# Designing a minibinder against tail tube protein

The target is tail tube protein, or possibly one domain of it: MAYYGVSNVIVAEYDAATDKYKNGFVLEAVGTSVTPAYSEGTMYLDNKLGIQRKAFKQADVTGEVGTIPLAAAAMMYGHTVDTSKKSMVCKTDDKPPYCGYGFIGCEAIDDDTDTYTACWIHKVKFAEGEDGFTTRGENITFNSQKFNGTAVGAKDKAWKTVQQFDTEDEALAWLKEKACITEVAA

The starting binder: SMSPKEKEEEFQKLKKQADPQFDEWADNYLEDQKNYDGENFEMHKQFMKEEKEEVTQEIRNML

Backbone model:
Amino acid sequence: MAYYGVSNVIVAEYDAATDKYKNGFVLEAVGTSVTPAYSEGTMYLDNKLGIQRKAFKQADVTGEVGTIPLAAAAMMYGHTVDTSKKSMVCKTDDKPPYCGYGFIGCEAIDDDTDTYTACWIHKVKFAEGEDGFTTRGENITFNSQKFNGTAVGAKDKAWKTVQQFDTEDEALAWLKEKACITEVAA
Amino acid sequence: SMSPKEKEEEFQKLKKQADPQFDEWADNYLEDQKNYDGENFEMHKQFMKEEKEEVTQEIRNML
């Protein structure tokens, strides 16, 4: 039994009016983590442990991808982009929208069988992470771009949906469907 | 073994103990949610109301 990789990061803008997504992008995955946090309430009755409640607070998302196109970064972070000028202005009062966030985990079941787990995080607000840029030298070094996010529950209280597939292409198709990404005719 | 009257008296006693502890937790939770997800604050308030009803029912079921 062998282990996980991550591939295909998907981000798409959440549209509250339709409860669907738009303006989705598929990005090259380098890594990601999703860490849920809970609040716990304990009520002592007659000085004894009586009742415990647990409430989902948020999940902390981190991601690292190859390149984020300016249009995707503007969507994720709420910045203004002019694609004809290839420019983006980042303002201190920009308000990021909620986005859907998807990725594919790969795990080997045995020597000849892989399982692909597609994960869709329903509502995430992103913020820029560290950007690293390296001067070109004798070897070309590709920079990666990092981001952070906070995931919250959707209207139906769902925060994460997971589906397993036999192939990466099926997992990617499922994520594109979640993100409402449609194929564009050539 | 408890009569209906005794159960009701015990319920009120336990609820009187539980409510302020629940309210303290709910206030802290809602303050956090205001910071993380303020656009949906009314939804989180409703969630805490539903949780309090669940706690109240759990006390009832203990008896």

All structures and binding outcomes here are computed, and none has been tested by experiment.

## Helix 1 and the adjoining loop

Glu24, on the binder's first helix, has no steady contact with the target. What does Glu24Ala do?

Prediction: The mutant ranks level with the starting design, which remains the running best. Alanine makes no steady contact either.

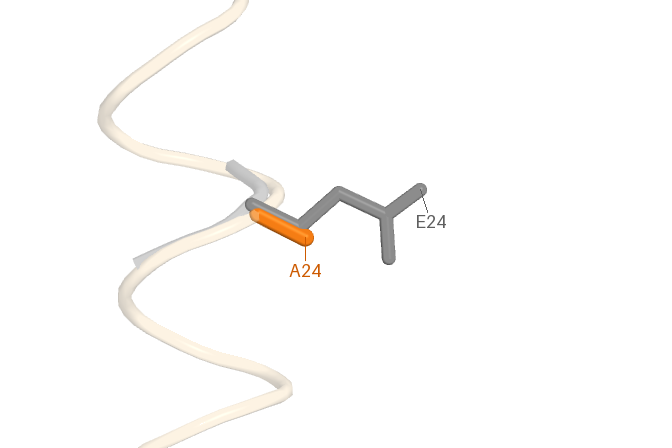
Glu24Ala has no target residue near enough to draw; close-ups show old side chains gray, new ones orange and target residues blue. Only one of the repeated predictions is pictured each time, with dashes for its possible hydrogen bonds; a bond that most other predictions lack is treated as absent in the text.

The binder's loop residue Asp37 hydrogen-bonds to target Tyr98 and rests against Val152. How does Asp37Met fare?

Prediction: Modelled binding is about the same. Methionine keeps only the Val152 contact, suggesting that the hydrogen bond is dispensable here.

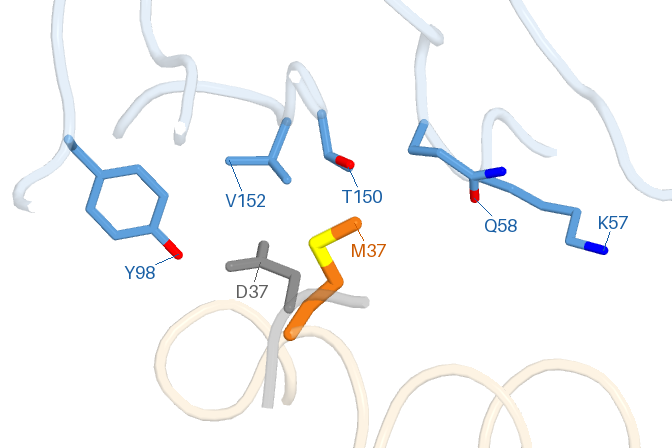
Asp37Met with target Lys57, Gln58, Tyr98, Thr150 and Val152.

Binder Lys13, on helix 1, forms a salt bridge with target Asp46. What follows from Lys13Tyr?

Prediction: The ranking holds steady. Tyrosine hydrogen-bonds to Asp46 and lies against it, which may make up for the lost charge pair.

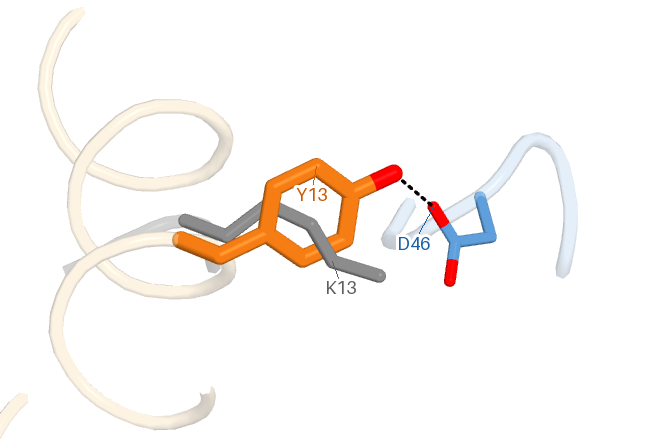
Lys13Tyr beside target Asp46.

At the end of helix 1, binder Tyr36 leans on target Gln58. What about Tyr36Asp?

Prediction: It is expected neither to help nor to hurt. Aspartate finds no steady partner, while binder Asp37 trades target Val152 for a salt bridge with Lys125, possibly compensating.

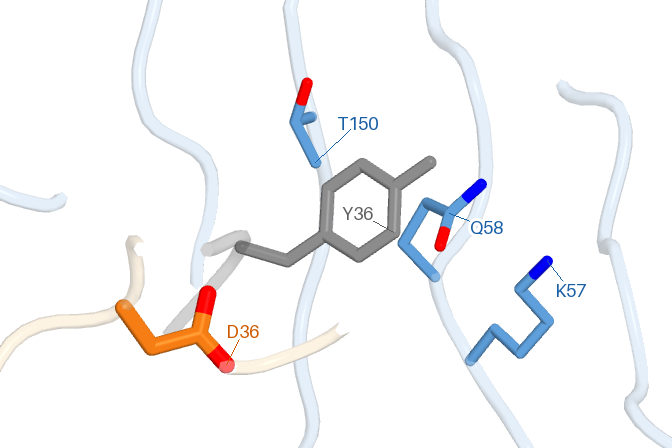
Tyr36Asp with target Lys57, Gln58 and Thr150.

Binder Phe22, midway along helix 1, sits against target Met43. How does Phe22Trp compare?

Prediction: The two perform alike in silico. The larger ring reaches target Arg53 as well as Met43, but binder Phe47 and Val55 lose contacts, perhaps cancelling the gain.

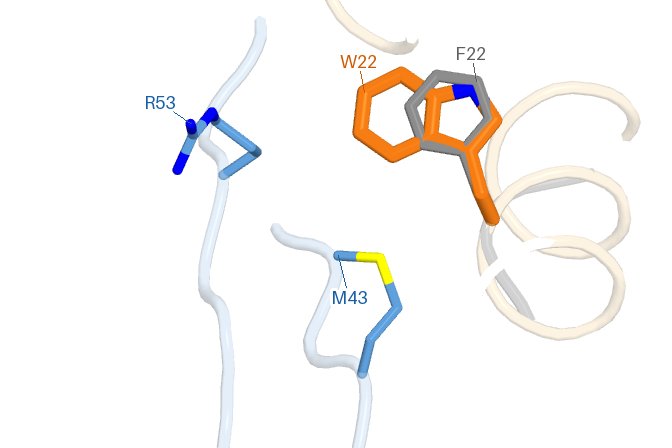
Phe22Trp with target Met43 and Arg53.

Back in the loop, Asp37Ala shortens the binder side chain that meets target Tyr98 and Val152. What happens?

Prediction: The rank is essentially unchanged. Alanine only grazes Tyr98, so this design seems to depend little on the aspartate.

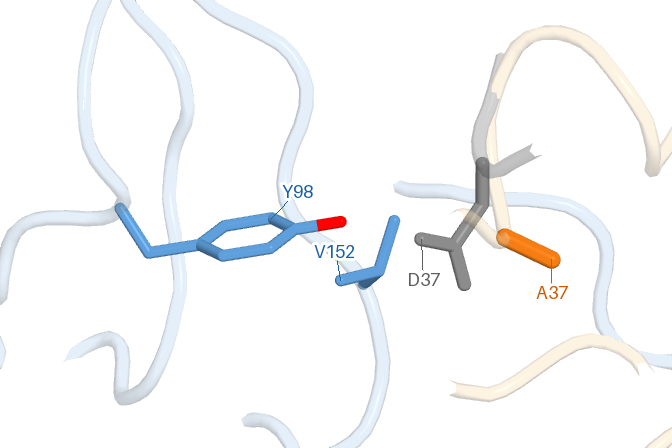
Asp37Ala with target Tyr98 and Val152.

Binder Ala18, on helix 1, just brushes target Met43 and Leu45. What comes of Ala18Phe?

Prediction: The model finds it about as likely to bind. The ring settles on Met43, and binder Leu14 and Ile59 reach Leu45, but binder Val55, Glu58 and Met62 each lose packing. Contacts seem merely redistributed.

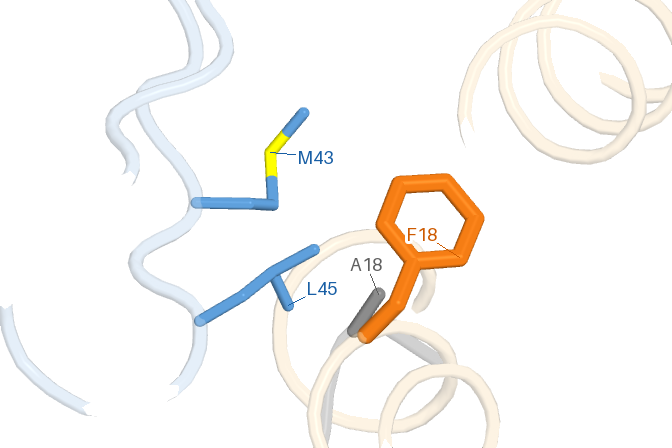
Ala18Phe with target Met43 and Leu45.

And Ala18Trp, at that same light contact with target Met43 and Leu45?

Prediction: This mutant underperforms in silico. Tryptophan covers both residues, but binder Val55 and Glu58 again lose packing, and binder Trp25 loses its hydrogen bond to the target's Glu40 backbone. The bulkier ring may disturb the fit more than phenylalanine does.

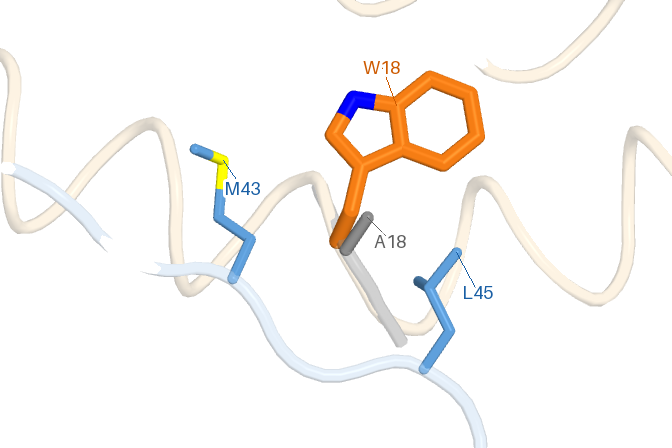
Ala18Trp with target Met43 and Leu45.

## Along the target's strands

On helix 2, binder Glu58 lies against target Ile51 and pairs with Arg53. What does Glu58Ser change?

Prediction: Expected binding is much the same. Serine still touches Ile51, and the lost salt bridge may matter little because binder Glu51 also pairs with Arg53.

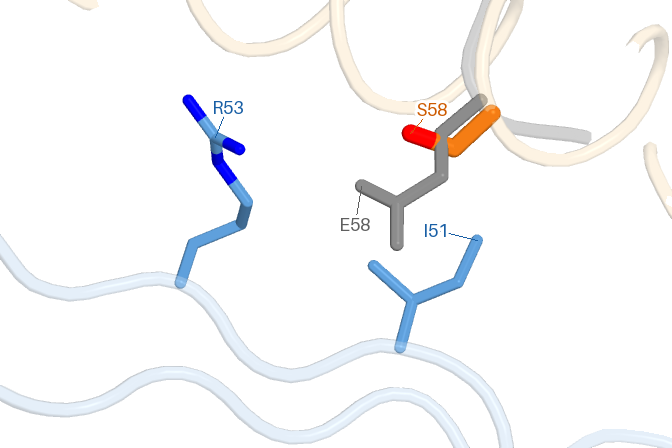
Glu58Ser with target Ile51 and Arg53.

Binder Gln33, late in helix 1, hydrogen-bonds to the backbone of target Lys57. Where does Gln33Met rank?

Prediction: Higher, and it becomes the running best. Methionine packs against Lys57, as binder Asp32 now does too. Lysine has a long hydrocarbon stem, and covering it plausibly gains more than the hydrogen bond supplied.

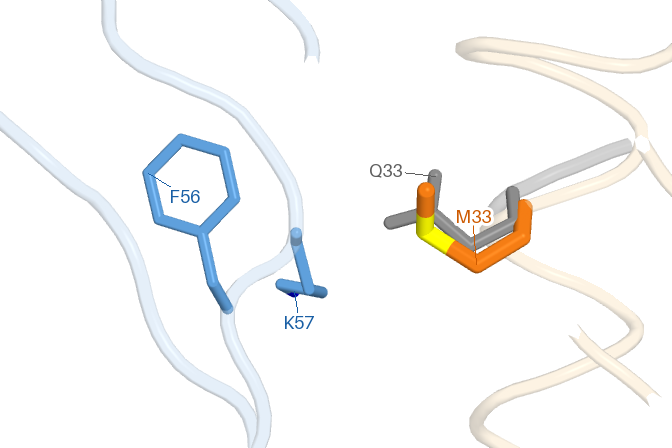
Gln33Met with target Phe56 and Lys57.

Binder Trp25, on helix 1, spreads over target Ser39, Glu40, Gly41, Arg53, Lys54 and Ala55, hydrogen-bonding to Ser39 and the Glu40 backbone. What is the effect of Trp25Thr?

Prediction: Predicted binding is far weaker. Threonine reaches only Gly41, and binder Tyr29 loses its hydrogen bond to the target's Phe56 backbone. Small residues such as glycine and alanine leave a flat surface that a short side chain probably cannot cover.

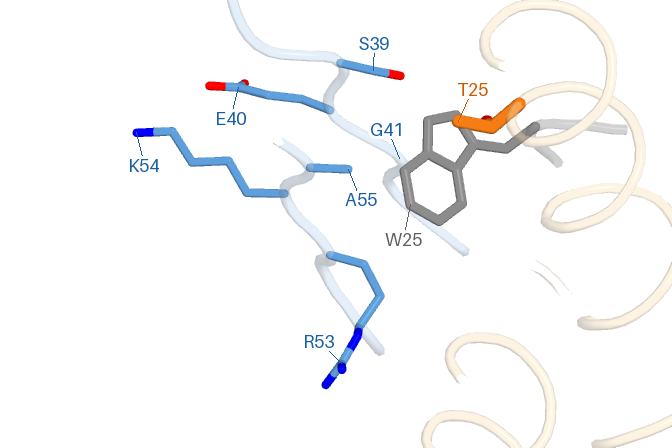
Trp25Thr with target Ser39, Glu40, Gly41, Arg53, Lys54 and Ala55.

Phe22Tyr adds a hydroxyl to the binder ring resting on target Met43. Does it matter?

Prediction: The mutant ranks alongside the running best. Tyrosine keeps the Met43 contact, which all three aromatic residues appear able to supply.

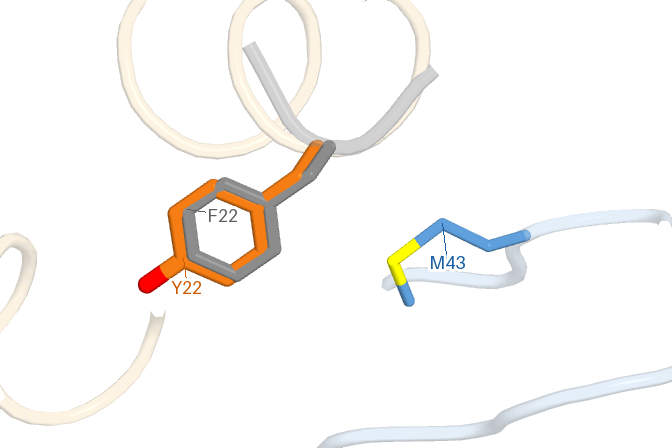
Phe22Tyr beside target Met43.

What does Trp25Tyr do, where the binder's tryptophan spans the target's strands around Gly41 and Ala55?

Prediction: It performs comparably in silico. Tyrosine still covers target Ser39, Glu40, Gly41 and Arg53, although the tryptophan's hydrogen bonds and Tyr29's bond to Phe56 disappear. Threonine loses those bonds too, so aromatic coverage is the likelier requirement.

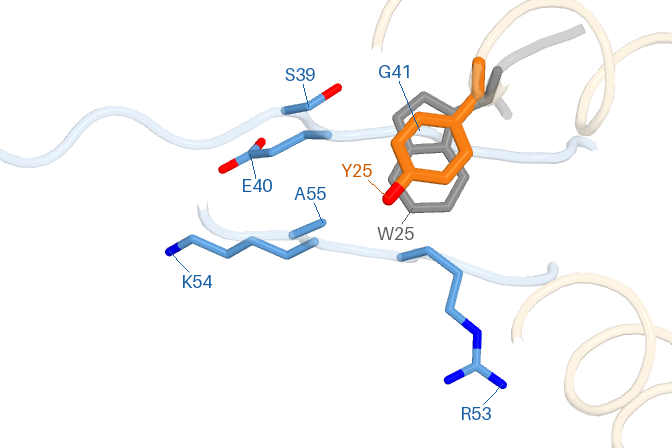
Trp25Tyr with target Ser39, Glu40, Gly41, Arg53, Lys54 and Ala55.

## Helix 2 and the loop before it

Binder Phe47, on helix 2, touches target Ala55. How does Phe47Trp perform?

Prediction: It outperforms the running best in silico and replaces it, with Met33 retained. Tryptophan leaves Ala55 for a target loop, lying against Gly153, Ala154, Lys155 and Lys157. Its broad ring likely suits the exposed backbone and lysine stems there.

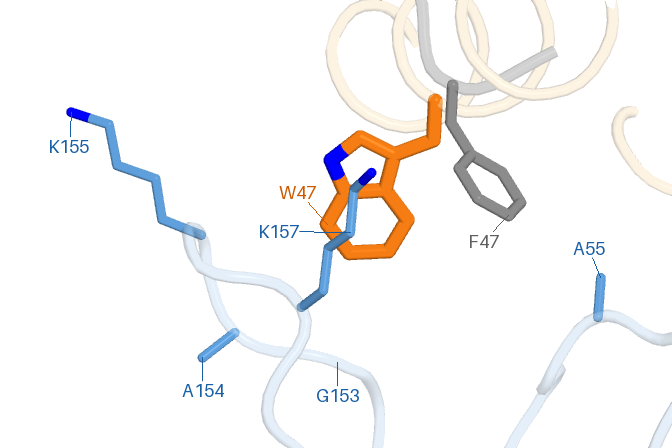
Phe47Trp with target Ala55, Gly153, Ala154, Lys155 and Lys157.

Binder Asp37 still hydrogen-bonds to target Tyr98 and touches Val152. What happens with Asp37Asn?

Prediction: The mutant ranks lower. Asparagine keeps Val152 and hydrogen-bonds instead to target Lys123 and the Gly153 backbone, while binder Trp47 loses Ala154 and Lys155. Methionine and alanine were tolerated before Trp47 arrived, so the cost may lie in unsettling that ring more than in losing the charge.

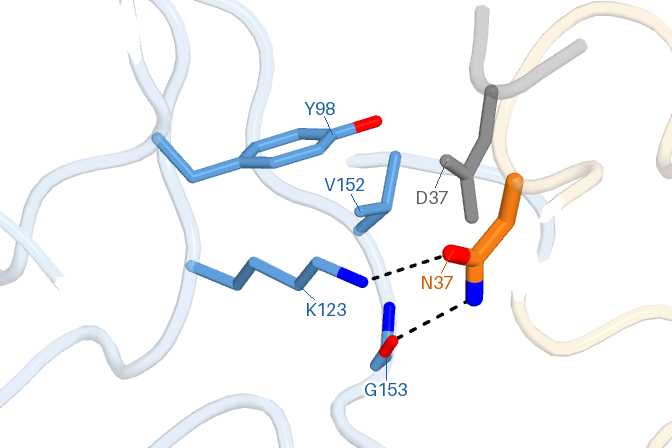
Asp37Asn with target Tyr98, Lys123, Val152 and Gly153.

Binder Glu51, within helix 2, both packs against target Arg53 and forms a salt bridge with it. What about Glu51Pro?

Prediction: Modelled binding hardly moves. Proline scarcely reaches Arg53, but other binder glutamates may suffice there. The contacts do not explain why a residue that usually strains helices is tolerated.

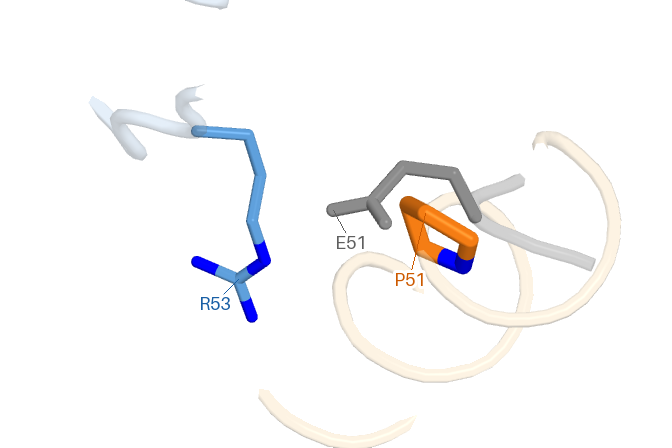
Glu51Pro beside target Arg53.

Near the binder's C-terminus, Met62 lies on target Leu45 and Ile51. How does Met62Glu do?

Prediction: It ties with the running best and is not carried forward. Glutamate shifts to target Leu49, while binder Ile59 picks up Leu45, perhaps filling in for the methionine.

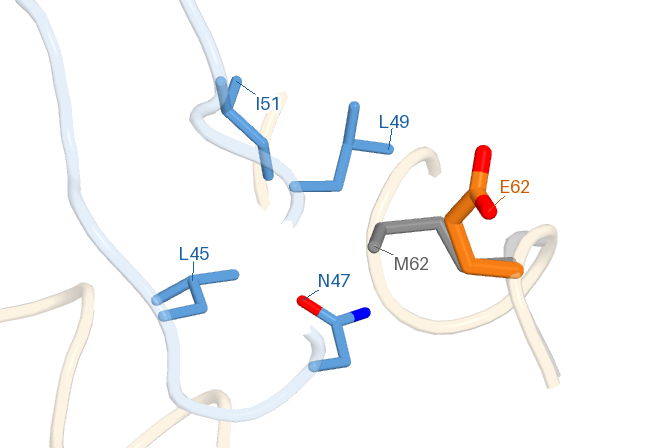
Met62Glu with target Leu45, Asn47, Leu49 and Ile51.

## What the target wants

The overall best design carries Gln33Met and Phe47Trp, and ranks far above the start with a confidently predicted interface: SMSPKEKEEEFQKLKKQADPQFDEWADNYLEDMKNYDGENFEMHKQWMKEEKEEVTQEIRNML

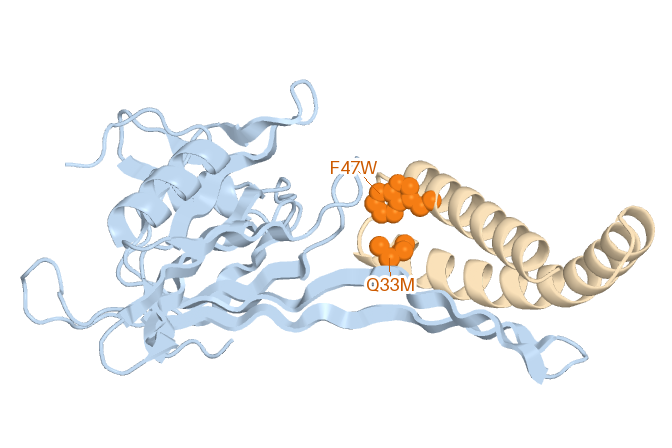
The final complex, with the target pale blue, the binder pale orange and the side chains changed from the start as orange spheres.

The predictions favor broad side chains laid over the target's strands and a nearby loop. Binder position 25 needs a large aromatic, tryptophan or tyrosine, over target Gly41 and its neighbors. Position 33 does better with methionine against target Lys57, and position 47 with tryptophan against the loop from Gly153 to Lys157. At position 22, any of the three aromatics serves against target Met43.

Binder Gln17, Gln21 and Tyr29 hydrogen-bond to the target's backbone, and Val55 and Ile59 pack on target Ile51, though none of these was varied. The salt bridges from binder positions 13, 51 and 58 each appear individually expendable.

The predictions argue against a small residue such as threonine at binder position 25, tryptophan at 18, and asparagine at 37 when Trp47 is present.